# A nanobody against a RelE/ParE family toxin

The target is a type II toxin-antitoxin system toxin of the RelE/ParE family from Verrucomicrobiota, or possibly one domain of it: MDRRLVWTEKASGDIEATVRYIARRDPGAAARMGLGIYDRAQILLTQPEAGTILDEQRDGGWRKLIFRRWKIVYAIRGDAVIVGRVWPAAMGEADMQTPL

The starting binder is a nanobody of 118 residues: EVQLQESGGGLVQAGGSLRLSCAASGSDISHKAIGWYRQAPGKQREVVAVILIFGITGYVDSVKGRFTISRDNAKNTVYLQMNSLKPEDTAVYYCNVIYGNPAARPEWGKGTLVTVSS

Residues are numbered sequentially along each chain, not by an antibody convention. All structures here are computer models, and all effects on binding are predictions drawn from them, not measurements.

The site is mostly helical, running from target Ser12 to Asp39, with Trp7 contributed by a strand. At the start, the binder's CDR2 (Val50, Leu52, Ile53, Phe54 and Ile56) covers much of it, and Ile98 of CDR3 meets target Ala31. In the framework, Val47 and Val60 rest against target Pro27, while Asp61 forms a backbone hydrogen bond with target Arg24. Each mutant is made from, and compared with, the best design so far, called the working design.

## Gly100 to Leu

Binder Gly100, in CDR3, only grazes target Arg32. With Gly100 to Leu, the binder is predicted to bind the target more avidly. The leucine lies against target Arg32, Leu35, Gly36 and Asp39. It probably buries helical surface that glycine leaves uncovered, including the nonpolar stems of the charged residues. Leu100 enters the working design.

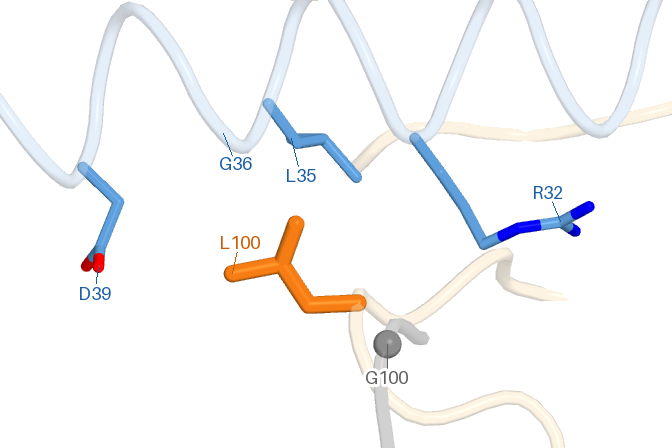
Gly100 to Leu beside target Arg32, Leu35, Gly36 and Asp39, with the old residue in gray, the new in orange and the target's residues in blue. Throughout, dashed lines are the polar contacts of just the one model drawn; the description keeps to bonds found in a majority of the models.

## Ile56 to Leu and Tyr59 to Phe

In CDR2, Ile56 sits against target Ile15, Glu16 and Val19, while Tyr59 brushes target Ala23, Arg24 and Pro27. The two mutations together give a much worse binder, by prediction. Leu56 keeps Ile15 and Glu16 but trades Val19 for Tyr38, and Phe59 has the same faint contacts as the tyrosine. The shifted branch at 56 may fit the helix less well, though the pair cannot separate this from the loss of the tyrosine hydroxyl. Neither is kept.

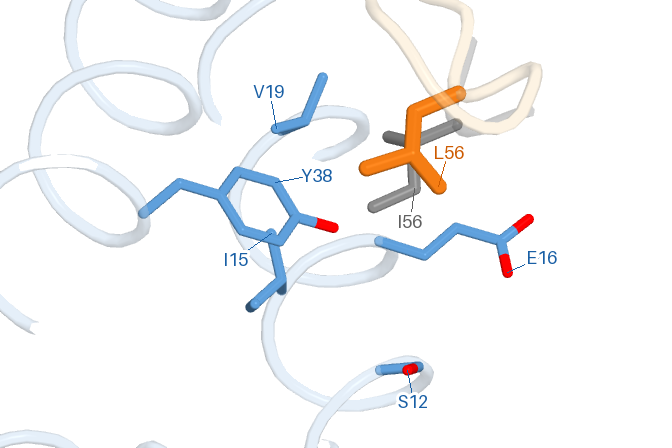
Ile56 to Leu, with target Ser12, Ile15, Glu16, Val19 and Tyr38.

## Ile98 to Leu

Binder Ile98 rests on the small side chain of target Ala31. The predicted grip of the Ile98 to Leu variant on the target loosens. Leucine only skims Ala31 and Leu35. The isomers have the same volume, so shape is the likely cause: isoleucine branches next to the backbone, which may put its bulk where the alanine can meet it. Ile98 stays.

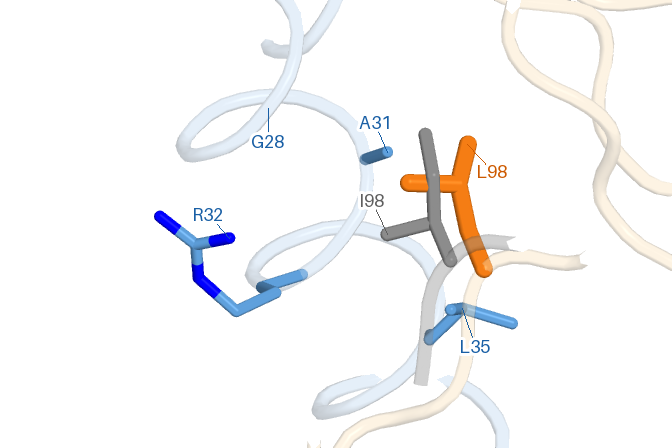
Ile98 to Leu, with target Gly28, Ala31, Arg32 and Leu35.

## Ile56 to Lys

The working design still has Ile56 against target Ile15, Glu16 and Val19. Where Ile56 to Lys is made, the computed affinity falls steeply. The mutant has no reliably modelled position on the target, so its contacts are unknown. Although Glu16 might seem a partner for lysine, a flexible, charged side chain is probably a poor cover for the hydrophobic Ile15 and Val19. The mutation is dropped.

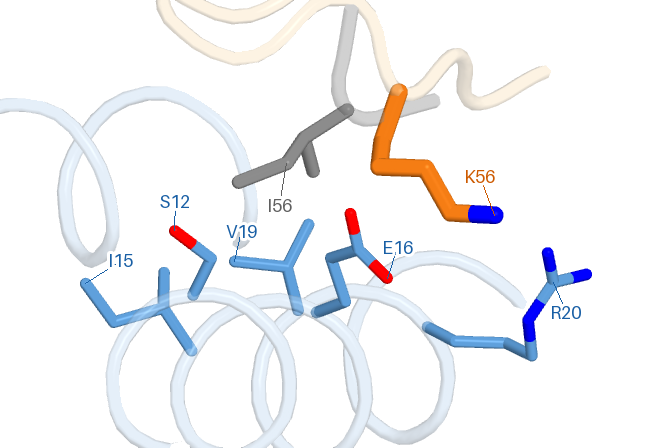
Ile56 to Lys, with target Ser12, Ile15, Glu16, Val19 and Arg20.

## Ile56 to Thr

Threonine branches like Ile56 but brings a smaller, more polar side chain to target Ile15, Glu16 and Val19. With Ile56 to Thr, the binder is expected to bind less avidly. Thr56 retains Glu16 and Val19 but loses Ile15, and binder Phe54 also parts from target Trp7. Branching alone seems insufficient without isoleucine's nonpolar reach. Ile56 is retained.

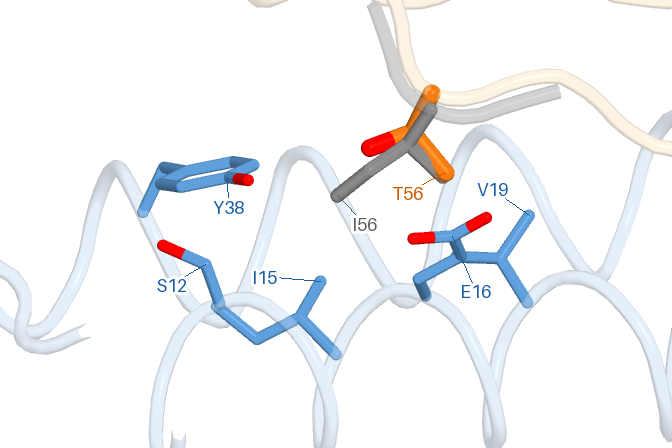
Ile56 to Thr, with target Ser12, Ile15, Glu16, Val19 and Tyr38.

## Ile98 to Val

Valine shortens Ile98, the binder's CDR3 contact with target Ala31, by one carbon. The prediction for Ile98 to Val is a worse binder. Val98 still meets Ala31, so the contacts do not explain the loss. Taken with the leucine mutant, it suggests that both the length and the branching of isoleucine matter. The working design is unchanged.

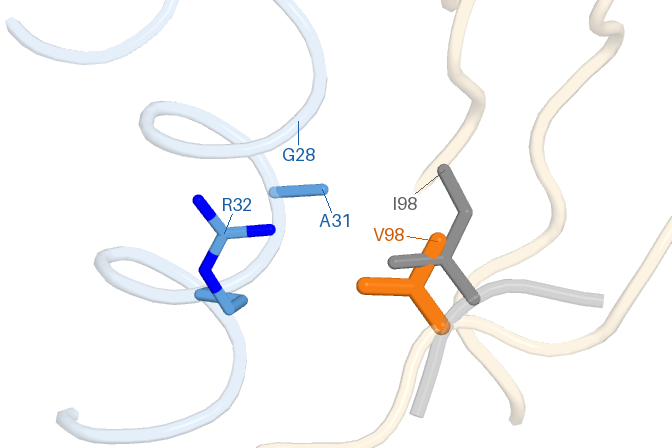
Ile98 to Val, with target Gly28, Ala31 and Arg32.

## Leu100 to Phe

Binder Leu100 spans target Arg32, Leu35, Gly36 and Asp39. The modelled grip of the Leu100 to Phe variant weakens. The ring keeps Arg32 and Gly36 and reaches target Phe67, but gives up Leu35 and Asp39. A flat, rigid ring apparently follows this helix less closely than leucine does, and the new aromatic neighbour does not compensate. Leu100 remains.

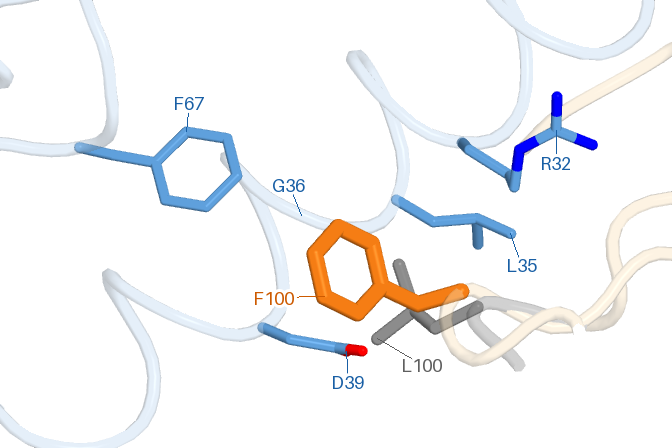
Leu100 to Phe, with target Arg32, Leu35, Gly36, Asp39 and Phe67.

## Ile56 to Phe

Phenylalanine puts an aromatic ring where binder Ile56 meets target Ile15, Glu16 and Val19. Where Ile56 to Phe is made, predicted affinity drops sharply. Phe56 touches Ser12, Ile15 and Glu16 and leaves Val19. None of the modelled replacements covers Ile15 and Val19 together, which suggests that bridging them matters more than hydrophobic bulk. The mutant is set aside.

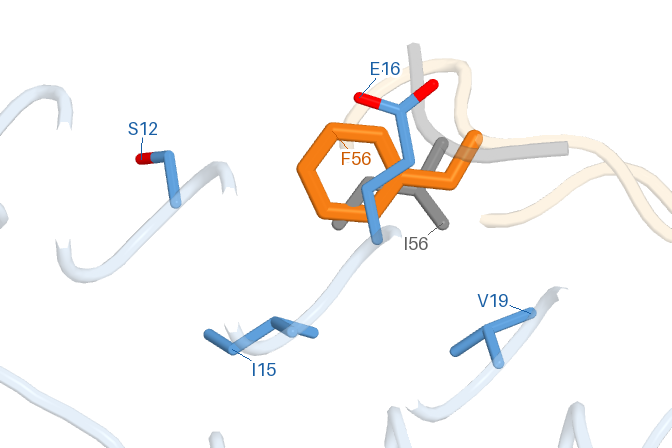
Ile56 to Phe, with target Ser12, Ile15, Glu16 and Val19.

## Leu52 to Trp

Leu52, in CDR2, lies over target Ala31 and Gly34. With Leu52 to Trp, the binder is predicted to bind far less avidly. Yet the tryptophan keeps both contacts, adds target Ile15, Leu35 and Tyr38, and forms a hydrogen bond to the Ala31 backbone. These gains do not account for the result. One possibility is that so large a ring strains the loop or crowds the rest of the interface. The tryptophan is not adopted.

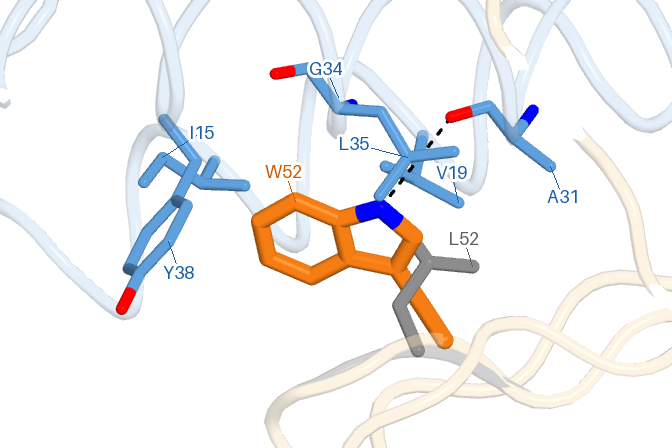
Leu52 to Trp, with target Ile15, Val19, Ala31, Gly34, Leu35 and Tyr38.

## Ile98 to Trp and Tyr99 to Phe

Binder Ile98 contacts target Ala31, and its neighbour Tyr99 lightly touches target Arg32 and Leu35. This double mutation yields a far worse binder in the prediction. No dependable arrangement of the complex emerges. Tryptophan may be too large for the space over Ala31, but a contribution from Phe99 cannot be excluded. Both are discarded.

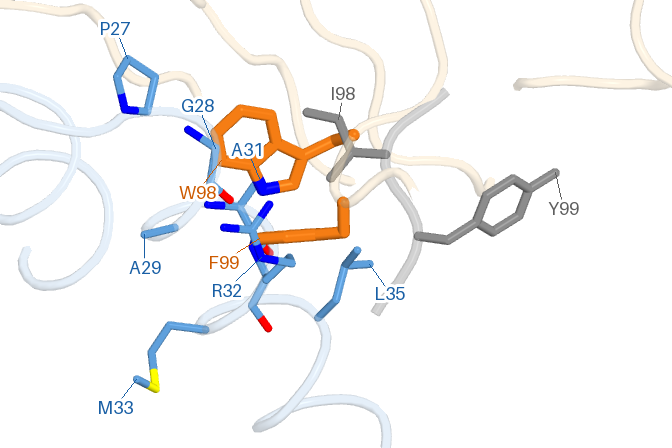
Ile98 to Trp and Tyr99 to Phe, laid onto the earlier design's pose, with target Pro27, Gly28, Ala29, Ala31, Arg32, Met33 and Leu35.

## Leu52 to Ile

Isoleucine moves the branch of binder Leu52, which covers target Ala31 and Gly34, closer to the backbone. The computed grip of the Leu52 to Ile variant tightens. Its partners are unchanged, so they offer no explanation. The compact shape may sit better on the shallow surface left by alanine and glycine, or steady the binder's own strand. Ile52 joins Leu100 in the working design.

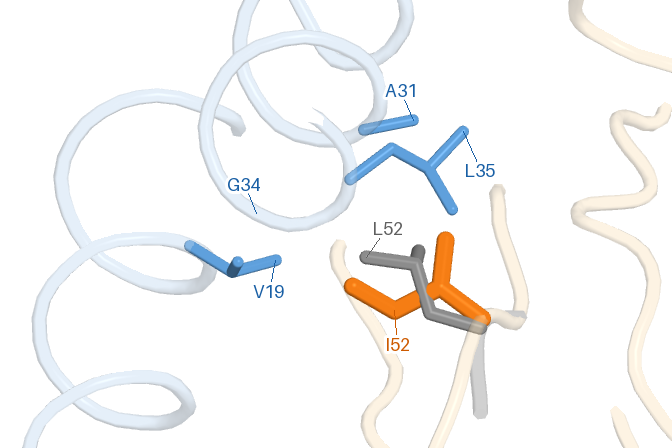
Leu52 to Ile, with target Val19, Ala31, Gly34 and Leu35.

## Phe54 to Leu and Leu100 to Glu

Binder Phe54 nestles against target Trp7, Ser12 and Tyr38, while Leu100 covers target Arg32, Leu35, Gly36 and Asp39. Where both mutations are made, the expected affinity falls a long way. Leu54 keeps Trp7 and Tyr38 but loses Ser12, and Glu100 merely grazes Arg32 and Gly36. Removing a ring from aromatic neighbours and placing an acid near Asp39 could each be costly, and their shares are unknown. Neither is carried forward.

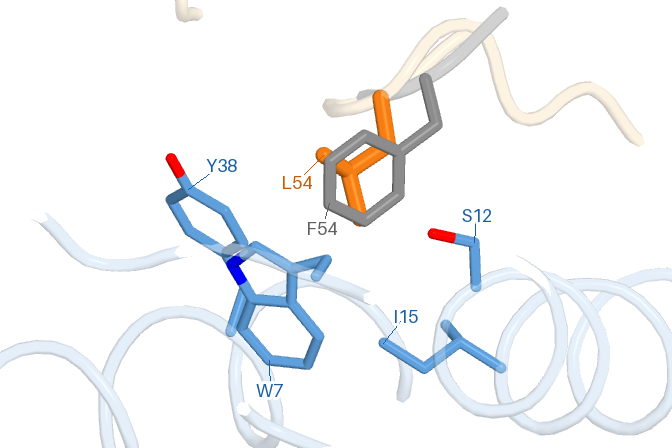
Phe54 to Leu, with target Trp7, Ser12, Ile15 and Tyr38.

## Tyr99 to His

In the working design, Tyr99 has only a glancing contact with target Arg32. With Tyr99 to His, the binder is predicted to bind much as before. Histidine touches Arg32 just as lightly, so this position probably contributes little directly to the interface. With no clear gain, Tyr99 stays.

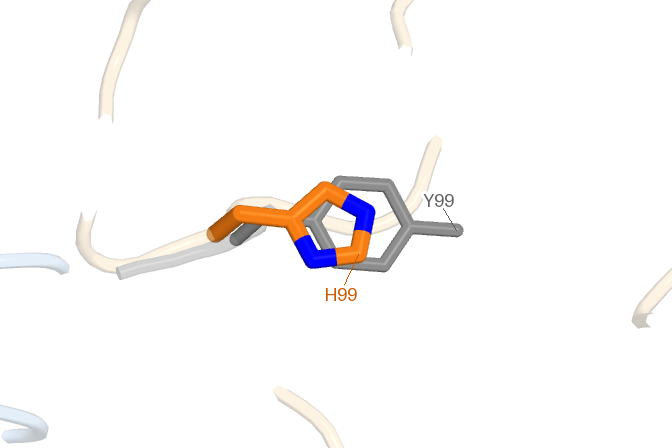
Tyr99 to His, with no target residue close enough to be drawn.

## Ile98 to Pro

Proline replaces binder Ile98, over target Ala31, with a ring closed onto the backbone. The modelled result of Ile98 to Pro is a much worse binder. Its placement on the target is too uncertain for contacts to be read. Proline restricts the backbone and lacks an amide hydrogen, so it may distort the base of CDR3 as well as removing the isoleucine's fit. Ile98 is kept.

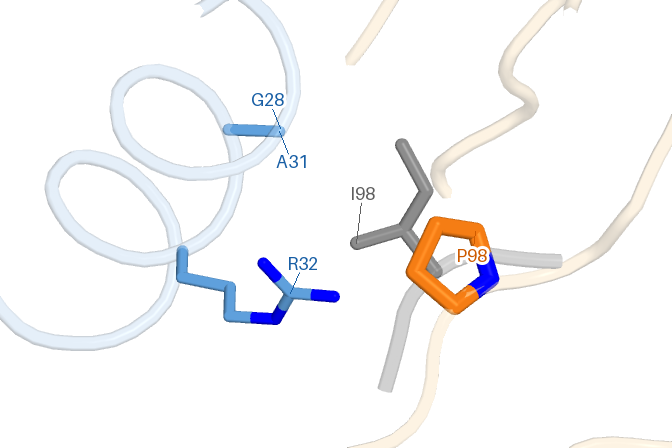
Ile98 to Pro, laid onto the earlier design's pose, with target Gly28, Ala31 and Arg32.

## Ile52 to Ser and Tyr99 to Gln

Binder Ile52 covers target Ala31 and Gly34, and Tyr99 brushes target Arg32. The predicted grip of the variant carrying both mutations loosens greatly. Modelling finds no trustworthy binding orientation. Since position 99 tolerates histidine, suspicion falls on the small, polar serine, which would leave nonpolar surface uncovered. Glutamine is untested alone, however, so this remains an inference. The working design stands.

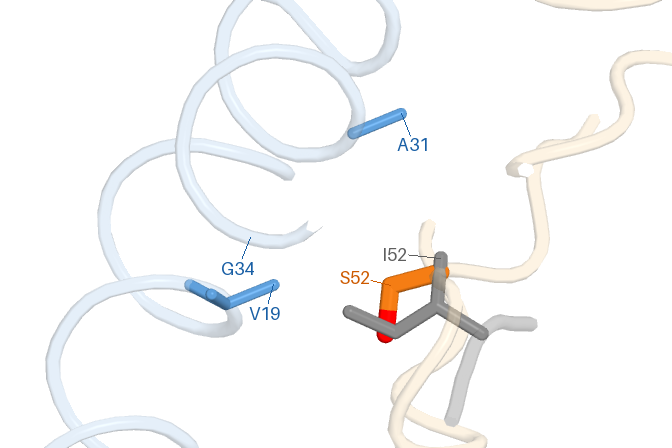
Ile52 to Ser, with target Val19, Ala31 and Gly34.

## Ile53 to Phe and Arg105 to Pro

Ile53, in CDR2, leans on target Tyr38, whereas Arg105, in CDR3, has no lasting contact with the target. Where these two mutations are made, the computed affinity climbs. Phe53 reaches target Ile15, Gly34 and Leu35 as well as Tyr38, while binder Ile52 gives up Gly34. Pro105 likewise makes no persistent contact. The ring plausibly fills a hollow between the helices, but proline could also help by stiffening CDR3, so the gain belongs to the pair. Both are kept.

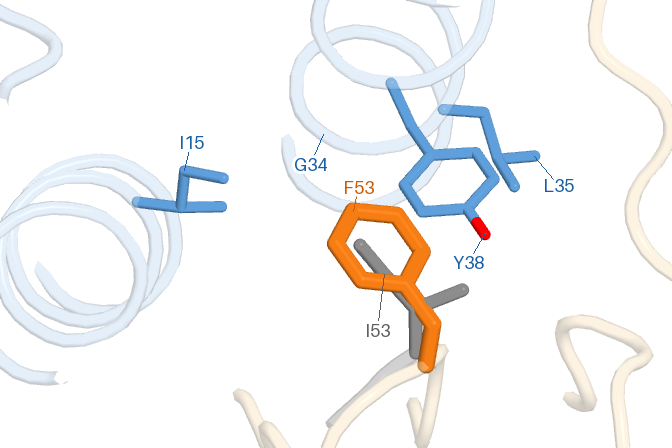
Ile53 to Phe, with target Ile15, Gly34, Leu35 and Tyr38.

## The resulting design

The best design overall carries Leu52 to Ile, Ile53 to Phe, Gly100 to Leu and Arg105 to Pro: EVQLQESGGGLVQAGGSLRLSCAASGSDISHKAIGWYRQAPGKQREVVAVIIFFGITGYVDSVKGRFTISRDNAKNTVYLQMNSLKPEDTAVYYCNVIYLNPAAPPEWGKGTLVTVSS

It is predicted to bind far better than the starting nanobody, and its interface is modelled with confidence. The model also shows Ala33 of CDR1 against target Leu35, and a salt bridge from binder Asp61 to target Arg24.

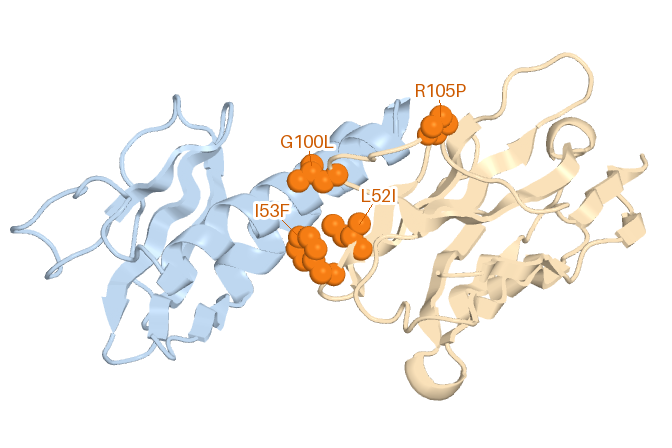
The whole final complex, with the target in pale blue, the binder in pale orange and the side chains that differ from the start as orange spheres.

## What this target wants from a binder

The predictions favor closely fitted nonpolar side chains over the target's helices. Isoleucine is preferred at binder position 56, bridging target Ile15 and Val19, and at 52 and 98, both over target Ala31. Leucine suits position 100, along the helix from target Arg32 to Asp39. The favored design has phenylalanines at 53 and 54, around target Tyr38, and proline at 105, though none is tested in isolation. Framework Val47, Val60 and Asp61, with Val50 of CDR2, hold the end of the site at target Arg24 and Pro27, but are never varied. Position 99 accepts tyrosine or histidine.

The predictions argue against large rings at 52, 56 and 100, lysine or threonine at 56, and proline at 98, where even leucine or valine carries a cost. Tryptophan at 98, serine at 52, leucine at 54 or 56 and glutamate at 100 are suspect, on the evidence of double mutants only. Throughout, the models favor a matching shape over added bulk or extra contacts.